# Mutating a nanobody against ribonuclease VapC

The target was ribonuclease VapC from Verrucomicrobiales, and the binder was a 117-residue nanobody. All structures and binding effects described here were predicted by computer, not measured in a laboratory.

Target sequence: MSQAVTHVLDTSALLAHYLEEPGFDLVETLTADPQNHVCISSVTWLEFRVRLEQLVADAATKSRTLDIYRALLGEGIPVNDAISNRALLLRQSSQGRLPNMDALIAATAAEHGAILVHRDPHMAGIPTTVVAQLVLPDK

Starting nanobody: QVQLQESGGGLVQPGGSLRLSCAASGSVSMSGAVGWYRQAPGKQREPVAISFNEANLVYAEPVKGRFTISRDNAQNKVYLQMNSLKPEDTAVYYCWLLLRRTLEFSWGQGTQVTVSS

A model of the two together, with the target as the first chain:
């Protein structure tokens, strides 16, 4: 039985959890609550894997880290045409520049009626009336 | 520096139970992310149970409702209670600890679990 997505983590929120940065406890609380369905975009999986290559040299450690987070978060939500179209609208609504990858992640949250969890100034420029947001504390 | 040692494996009949134990030595606490992997003959290692903290527990689909991960902070140990065991649970079970300061994993030597009539 599928559960409606309640939260979408941006890469900044996923890294806050992995690196135990400020915001770690908030992400832990979200993922531990059985009433929540916390997901990421397929785009976030790419960004996390790129960052992992920068942080960790050992191949086995990288693979096991990905296994652990796959178990916690499941498959990434694929980008389809609806999400792509929504991303354009979010770019048009944003106060300031919104890079395409950030727009796709935010659009994933918007399309699912989910809360976008992040610590990204570009995403903060999106009106909360267009996508609900939970902003993590600064590093 | 951190050494992990599993125990509690053995031969058990289908439907039986086992309790695996993992002890950490040295000055490092098992207060962070810990878990269990298993590897069956001819298969890749797969996650079984993960504890990100005491409240945030994740189980692989085949073991949900049958296995429970738990901790004993006073003894610096992690446990895996395995109930309603099936032949497909036969594997070597490894505990692990993620060392968040270095982003490295520490592993145990493994303990064999065999479920057979």
């Amino acid at each position: 039985m599928s559960q409606a997505v309640t939260h979408v983590l941006d890469t900044s929120a996923l890294l806050a959890h992995y690196l135990e940065e400020p915001g770690f406890d908030l992400v832990e609380t979200l993922t531990a609550d059985p009433q929540n369905h916390v997901c990421i975009s397929s785009v976030t999986w790419l960004e996390f894997r790129v960052r992992l290559e920068q942080l960790v040299a050992d191949a086995a450690t990288k693979s096991r880290t990905l296994d652990i987070y796959r178990a916690l978060l499941g498959e990434g939500i694929p980008v389809n045409d609806a999400i792509s179209n929504r991303a354009l609208l979010l770019r048009q609504s944003s106060q300031g520049r919104l890079p395409n990858m950030d727009a796709l992640i935010a659009a994933t949250a918007a399309e699912h009626g989910a809360i976008l969890v992040h610590r990204d100034p570009h995403m903060a420029g999106i009106p909360t009336t267009v996508v609900a947001q939970l902003v993590l504390p600064d590093k | 520096q951190v050494q992990l040692q599993e125990s509690g494996g053995g031969l058990v009949q289908p439907g039986g139970s086992l309790r695996l134990s993992c002890a950490a030595s040295g000055s490092v606490s098992m207060s962070g992310a810990v878990g269990w992997y298993r590897q069956a003959p001819g298969k890749q290692r797969e996650p079984v149970a993960i504890s990100f903290n005491e409240a945030n527990l994740v189980y692989a689909e085949p073991v949900k409702g049958r296995f429970t991960i738990s901790r004993d902070n006073a003894q610096n140990k992690v446990y895996l209670q395995m109930n309603s065991l099936k032949p497909e649970d036969t594997a070597v079970y490894y505990c692990w600890l993620l060392l968040r300061r270095t982003l490295e994993f520490s592993w145990g030597q493994g303990t064999q679990v065999t479920v057979s009539s």

The site was mostly helical. It included the target's H17 to E20, F24, E28, T31 and A32, together with a stretch from L55 to L72. The nanobody met it with CDR2, CDR3 and several framework residues. Numbering runs sequentially along each chain, rather than following an antibody scheme, and each candidate was made by mutating the best design so far.

## 1. F52W and R100Q

As a result of F52W and R100Q, much predicted affinity was lost. In CDR2, F52 had packed against the target's H17, I68 and L72. In CDR3, R100 had formed a salt bridge with target E20 and a hydrogen bond to the H17 backbone. The candidate had no reliable binding pose. A bulkier ring, the lost charge or both could have been responsible, and the starting design was kept.

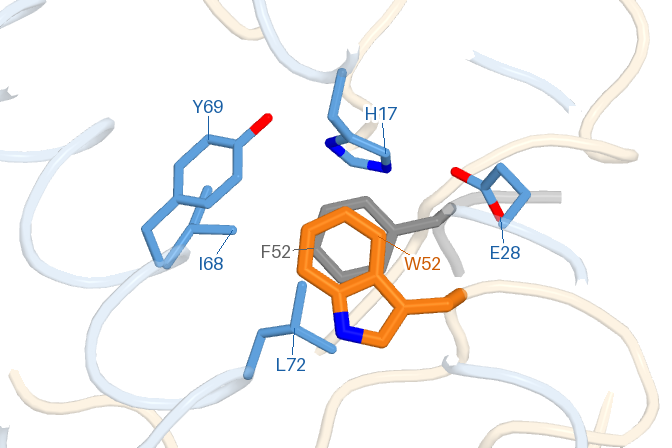
F52W near target H17, I68 and L72, with the old side chain in gray, the new one in orange and target residues in blue. Throughout, dashed lines are the polar contacts of just the one model drawn; the text goes by what most predictions agree on, which may be fewer bonds.

## 2. F105T

Owing to F105T, the modelled complex weakened sharply. The CDR3 phenylalanine had lain against T61, R64, T65 and I68 on a target helix. With threonine, no dependable pose emerged, perhaps because a small polar side chain could not cover that surface. The mutation was dropped.

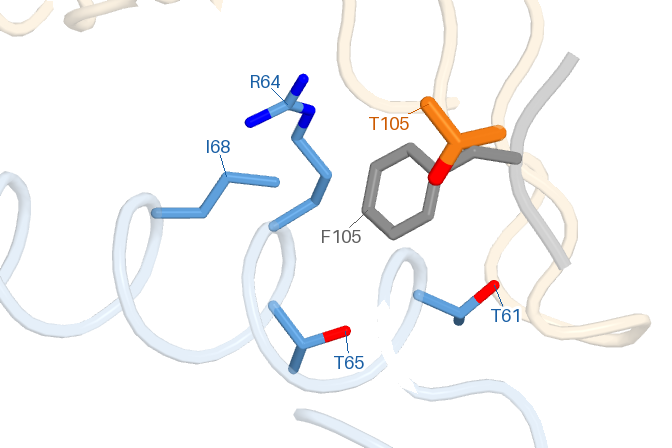
F105T beside target T61, R64, T65 and I68.

## 3. N56G and R100A

In the N56G and R100A variant, predicted recognition was far poorer than in the starting design. N56, in CDR2, had hydrogen-bonded to the target's E28 and T31 and touched A32. The pair of mutations removed both this side chain and the arginine that paired with target E20, and the binding pose became uncertain. Their separate costs were unknown, and neither was kept.

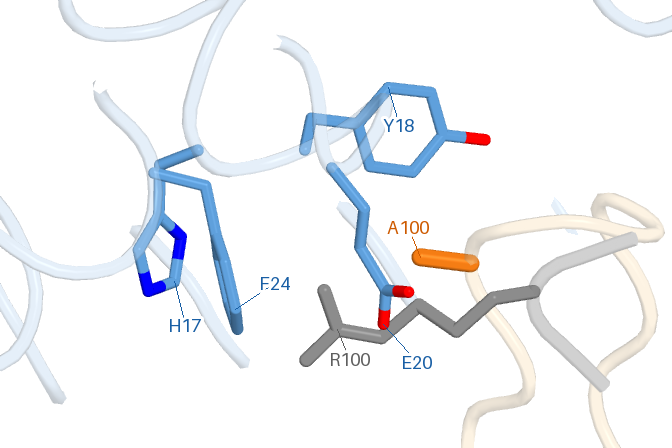
R100A near target H17, Y18, E20 and F24.

## 4. L98F and L99N

The candidate with L98F and L99N was predicted to be a better binder. Neither CDR3 leucine had made steady contact with the target. F98 now packed against target Y18, while N99 still made no lasting contact, and the nanobody's R100 lost its salt bridge to target E20. The meeting of two aromatic rings plausibly helped, although neither mutation was tested alone. Both were carried forward.

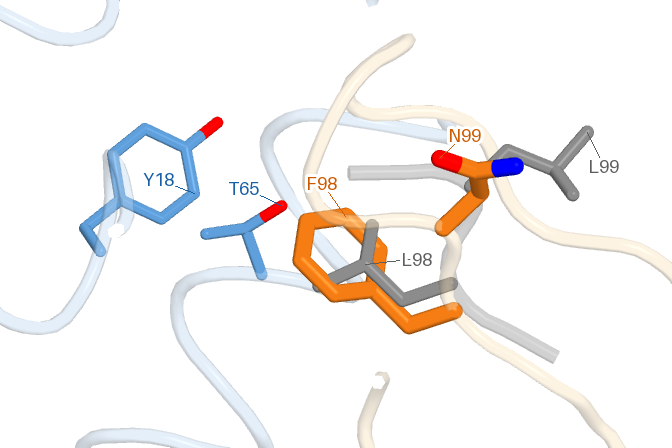
L98F and L99N with target Y18 and T65.

## 5. N56Q

In terms of predicted binding, N56Q made the nanobody far inferior to the best design so far. In that design, N56 hydrogen-bonded to target T31 and packed against T31 and A32. Glutamine kept the packing and reached target L72, but lost the hydrogen bond. Its extra carbon may have put the amide out of position. A new bond from the nanobody's R100 to target H17 did not compensate, so asparagine stayed.

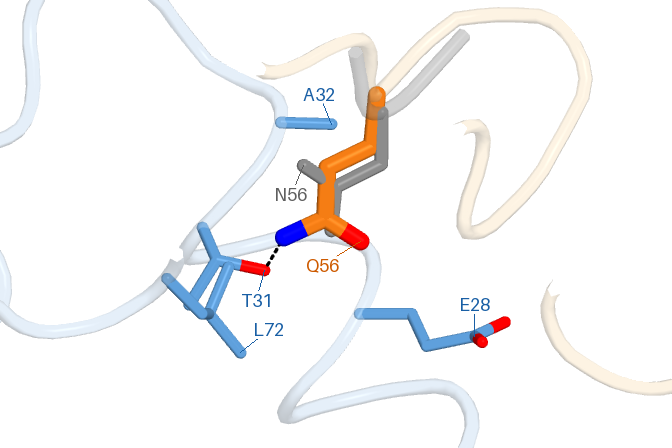
N56Q among target E28, T31, A32 and L72.

## 6. F52Y and L103K

For F52Y with L103K, the computed verdict was strongly detrimental, and no pose could be trusted. F52Y added a hydroxyl to the ring that had rested on target H17, I68 and L72. L103K put a charge where a CDR3 leucine had packed against the target's Y18, L19 and V56. Burying polar groups costs them their contact with water, so either mutation might have hurt. Both were discarded.

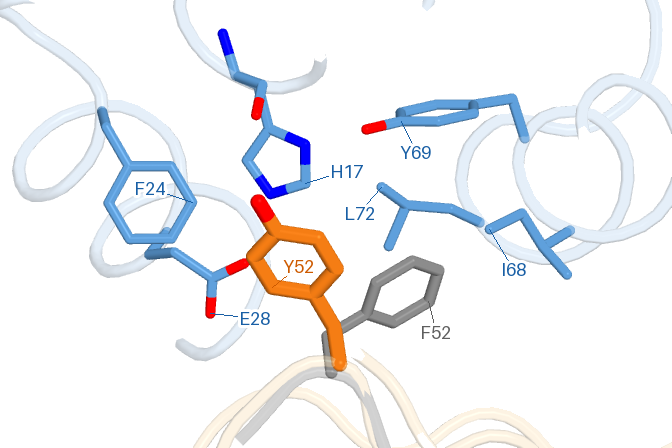
F52Y, laid onto the earlier design's pose, near target H17, I68 and L72.

## 7. F52E

As a result of F52E, predicted affinity fell steeply. The phenylalanine's contacts with target H17, I68 and L72 gave way to an unresolved pose. Glutamate probably suited this largely hydrophobic patch poorly, and the target's nearby E28 may have repelled it. This single mutation pointed to F52 as an important residue, and phenylalanine was retained.

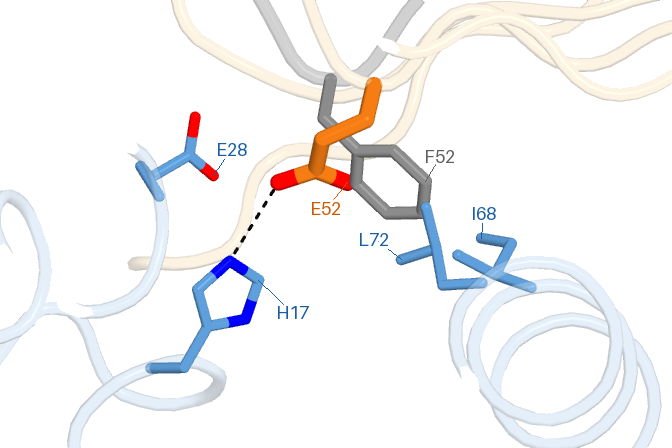
F52E near target H17, E28, I68 and L72.

## 8. N56H

Owing to N56H, the modelled complex strengthened greatly. Where asparagine had hydrogen-bonded only to target T31, histidine bonded to E28 and the T31 backbone while packing against E28, T31 and A32. Its compact ring, able to donate and accept hydrogen bonds, seemed to fit this polar spot well.

In the framework, Y37 switched its hydrogen bond from target D67 to R64, and R45 gained one to target S63. N56H joined the best design so far.

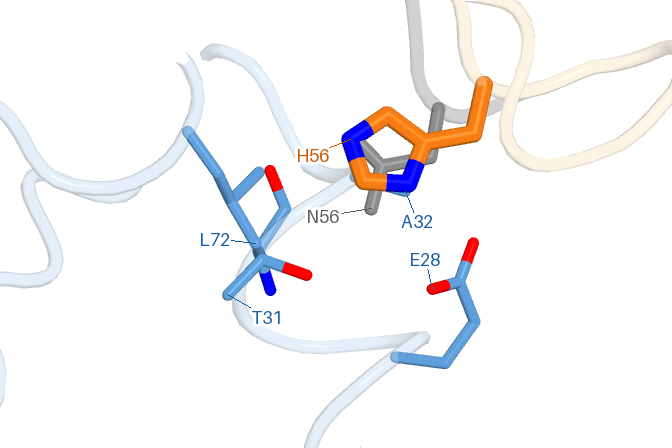
N56H among target E28, T31, A32 and L72.

## 9. L103V

In the L103V variant, predicted recognition was poorer than in the best design so far. Leucine had touched the target's Y18, L19 and V56, whereas valine touched only Y18. It was still hydrophobic but apparently too short to span the patch. Framework P47 gained a contact with target D67, which was not enough, and leucine stayed.

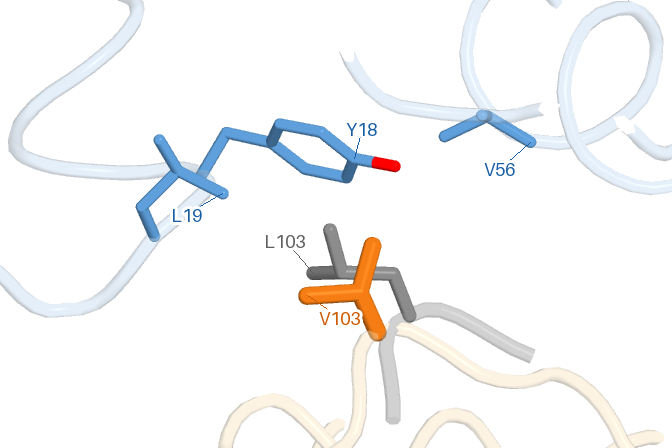
L103V facing target Y18, L19 and V56.

## 10. F98Y

The F98Y candidate was expected to be a much worse binder. Phenylalanine had packed against target Y18, but tyrosine scarcely grazed it. The added hydroxyl may have lacked room or a bonding partner and so displaced the ring. The mutation was rejected.

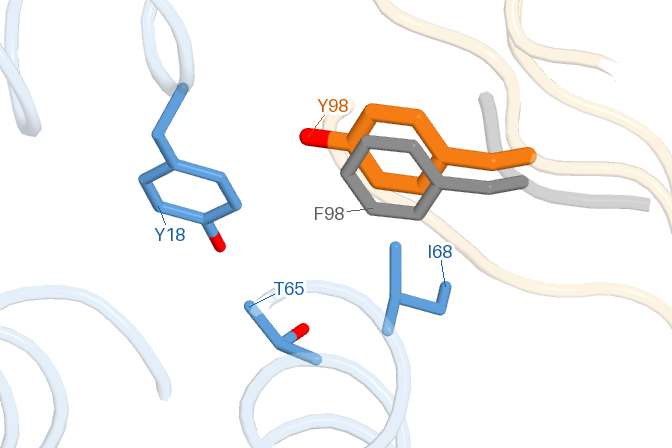
F98Y near target Y18, T65 and I68.

## 11. A33L

In terms of predicted binding, A33L made the nanobody superior to the best design so far. Neither alanine nor leucine at this CDR1 position made steady contact with the target, so direct packing did not explain the gain. The nanobody's R100 did acquire a hydrogen bond to the backbone of target Y18, suggesting that leucine might have helped position CDR3. A33L was carried forward.

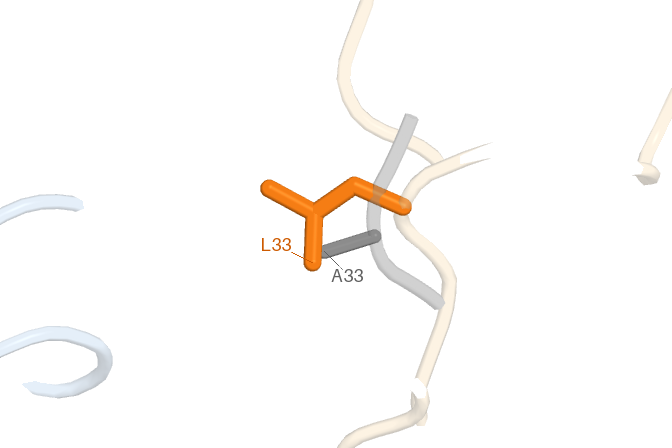
A33L, with no target residue close enough to be drawn.

## 12. F105L

The computed effect of F105L was inconsequential. Of the phenylalanine's contacts with target T61, R64, T65 and I68, leucine kept only R64, and the nanobody's R100 lost its bond to the target Y18 backbone. Those losses did not account for the even outcome. Considered alongside F105T, the result suggested that a sizeable hydrophobic side chain mattered more than an aromatic ring. With no gain, F105 stayed.

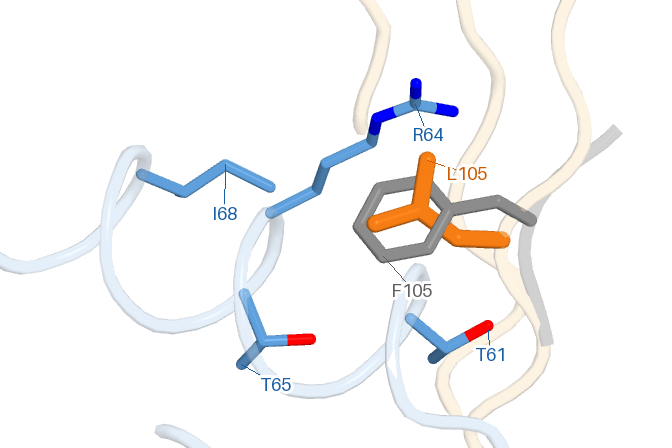
F105L beside target T61, R64, T65 and I68.

## 13. F105S

As a result of F105S, a large share of predicted affinity was lost. The ring that had covered target T61, R64, T65 and I68 was gone, and the nanobody had no convincing pose. Serine, like threonine, was presumably too small and polar to do what leucine could. It was not kept.

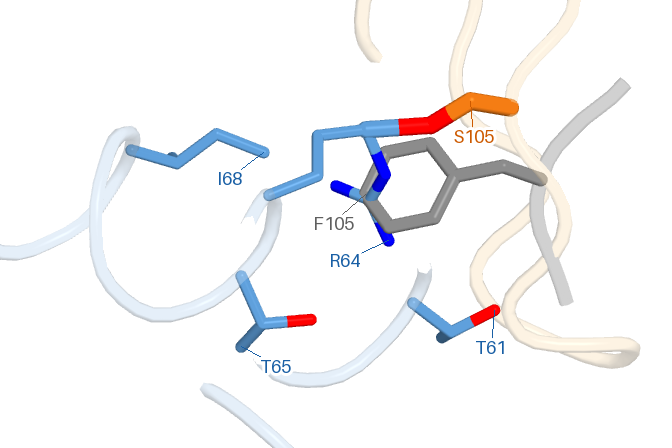
F105S beside target T61, R64, T65 and I68.

## 14. N53Q and L103F

Owing to N53Q and L103F, the modelled complex weakened. In CDR2, N53 had hydrogen-bonded to target E28, whereas glutamine only packed against F24 and E28. At position 103, phenylalanine kept the contacts with target Y18 and L19 but lost the one with target V56. Either loss could have mattered, despite an added contact between the nanobody's V58 and target L72. Neither mutation was adopted.

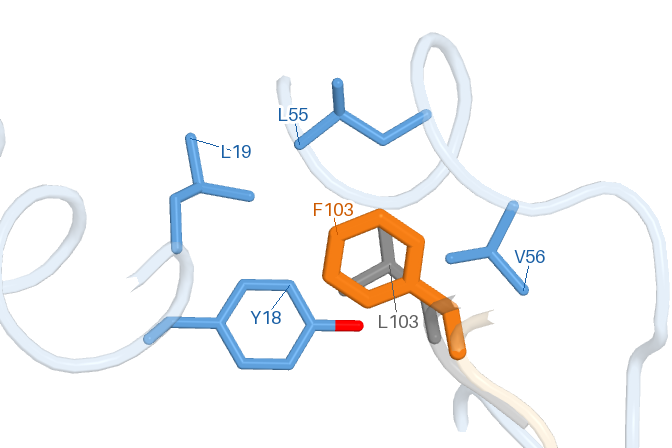
L103F near target Y18, L19, L55 and V56.

## 15. V58I

In the V58I variant, predicted recognition was about equal to that of the best design so far. The CDR2 valine had packed against target A71, and isoleucine reached L72 as well. Both branched hydrophobic side chains seemed adequate here, and the extra contact brought no clear benefit. Valine was retained.

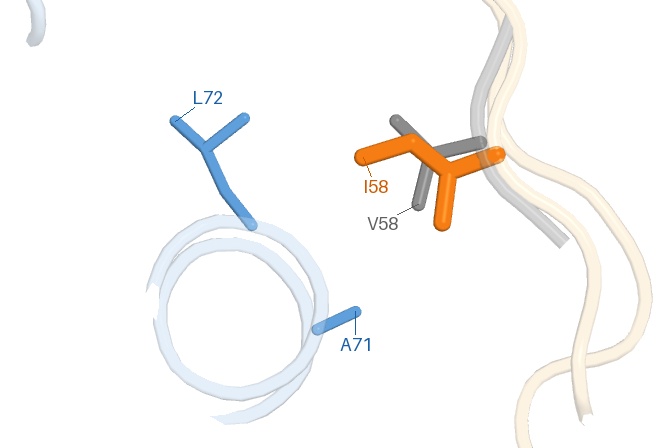
V58I next to target A71 and L72.

## 16. W96F

By prediction, W96F was probably a neutral change. Both rings packed against target I68, so the smaller one appeared sufficient at this CDR3 position. Framework R45 also no longer sat close to the target's like-charged R64, but no net gain followed. Tryptophan stayed.

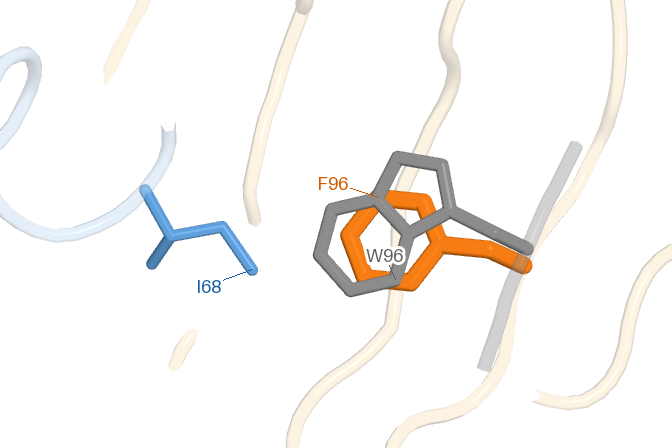
W96F against target I68.

## 17. H56Y

In terms of predicted binding, H56Y made the nanobody far inferior to the best design so far. Tyrosine kept the hydrogen bond to the target T31 backbone and packed against T31, A32 and L72, but lost histidine's bond and packing with E28. Like glutamine, it reached toward L72 and may have been too long for the spot.

The nanobody's R100 also shifted. It gained salt bridges to target E20 and E28 but gave up its bonds to the H17 and Y18 backbone and its packing on F24. Histidine was retained.

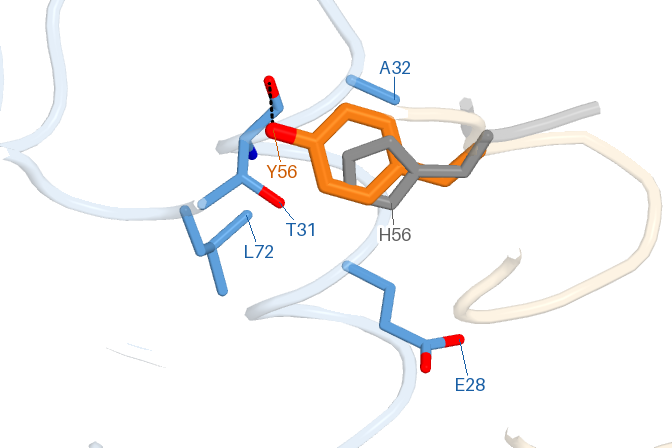
H56Y among target E28, T31, A32 and L72.

## The final design

The best design overall was candidate 11, which carried A33L, N56H, L98F and L99N. It was predicted to bind far better than the starting nanobody, and its interface was modelled with confidence.

Final nanobody: QVQLQESGGGLVQPGGSLRLSCAASGSVSMSGLVGWYRQAPGKQREPVAISFNEAHLVYAEPVKGRFTISRDNAQNKVYLQMNSLKPEDTAVYYCWLFNRRTLEFSWGQGTQVTVSS

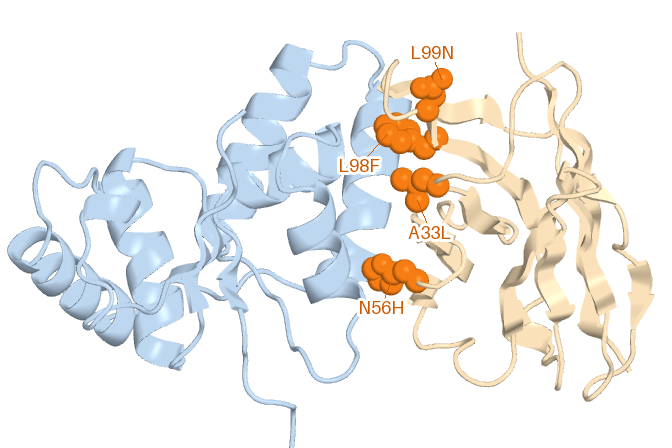
The final complex, with the target in pale blue, the nanobody in pale orange and the side chains that differ from the start as orange spheres.

## What the predictions favored against VapC

The predictions favored hydrophobic side chains across the target's helices. On the nanobody, that meant F52 against target H17, I68 and L72, F98 against target Y18, and L103 spanning target Y18, L19 and V56. Nanobody position 105 accepted phenylalanine or leucine, position 96 tryptophan or phenylalanine, and position 58 valine or isoleucine. Leucine was preferred to alanine at position 33, although it made no steady target contact.

Near target E28 and T31, the predictions favored compact hydrogen-bonding residues, above all histidine at nanobody position 56. The nanobody's N53 bonded to target E28 and its R100 to the backbone of target H17 and Y18, though neither was mutated alone. Salt bridges from R100 did not track with better predicted binding.

The nanobody changes to avoid, by these predictions, were glutamate at 52, glutamine or tyrosine at 56, tyrosine at 98, valine at 103, and serine or threonine at 105.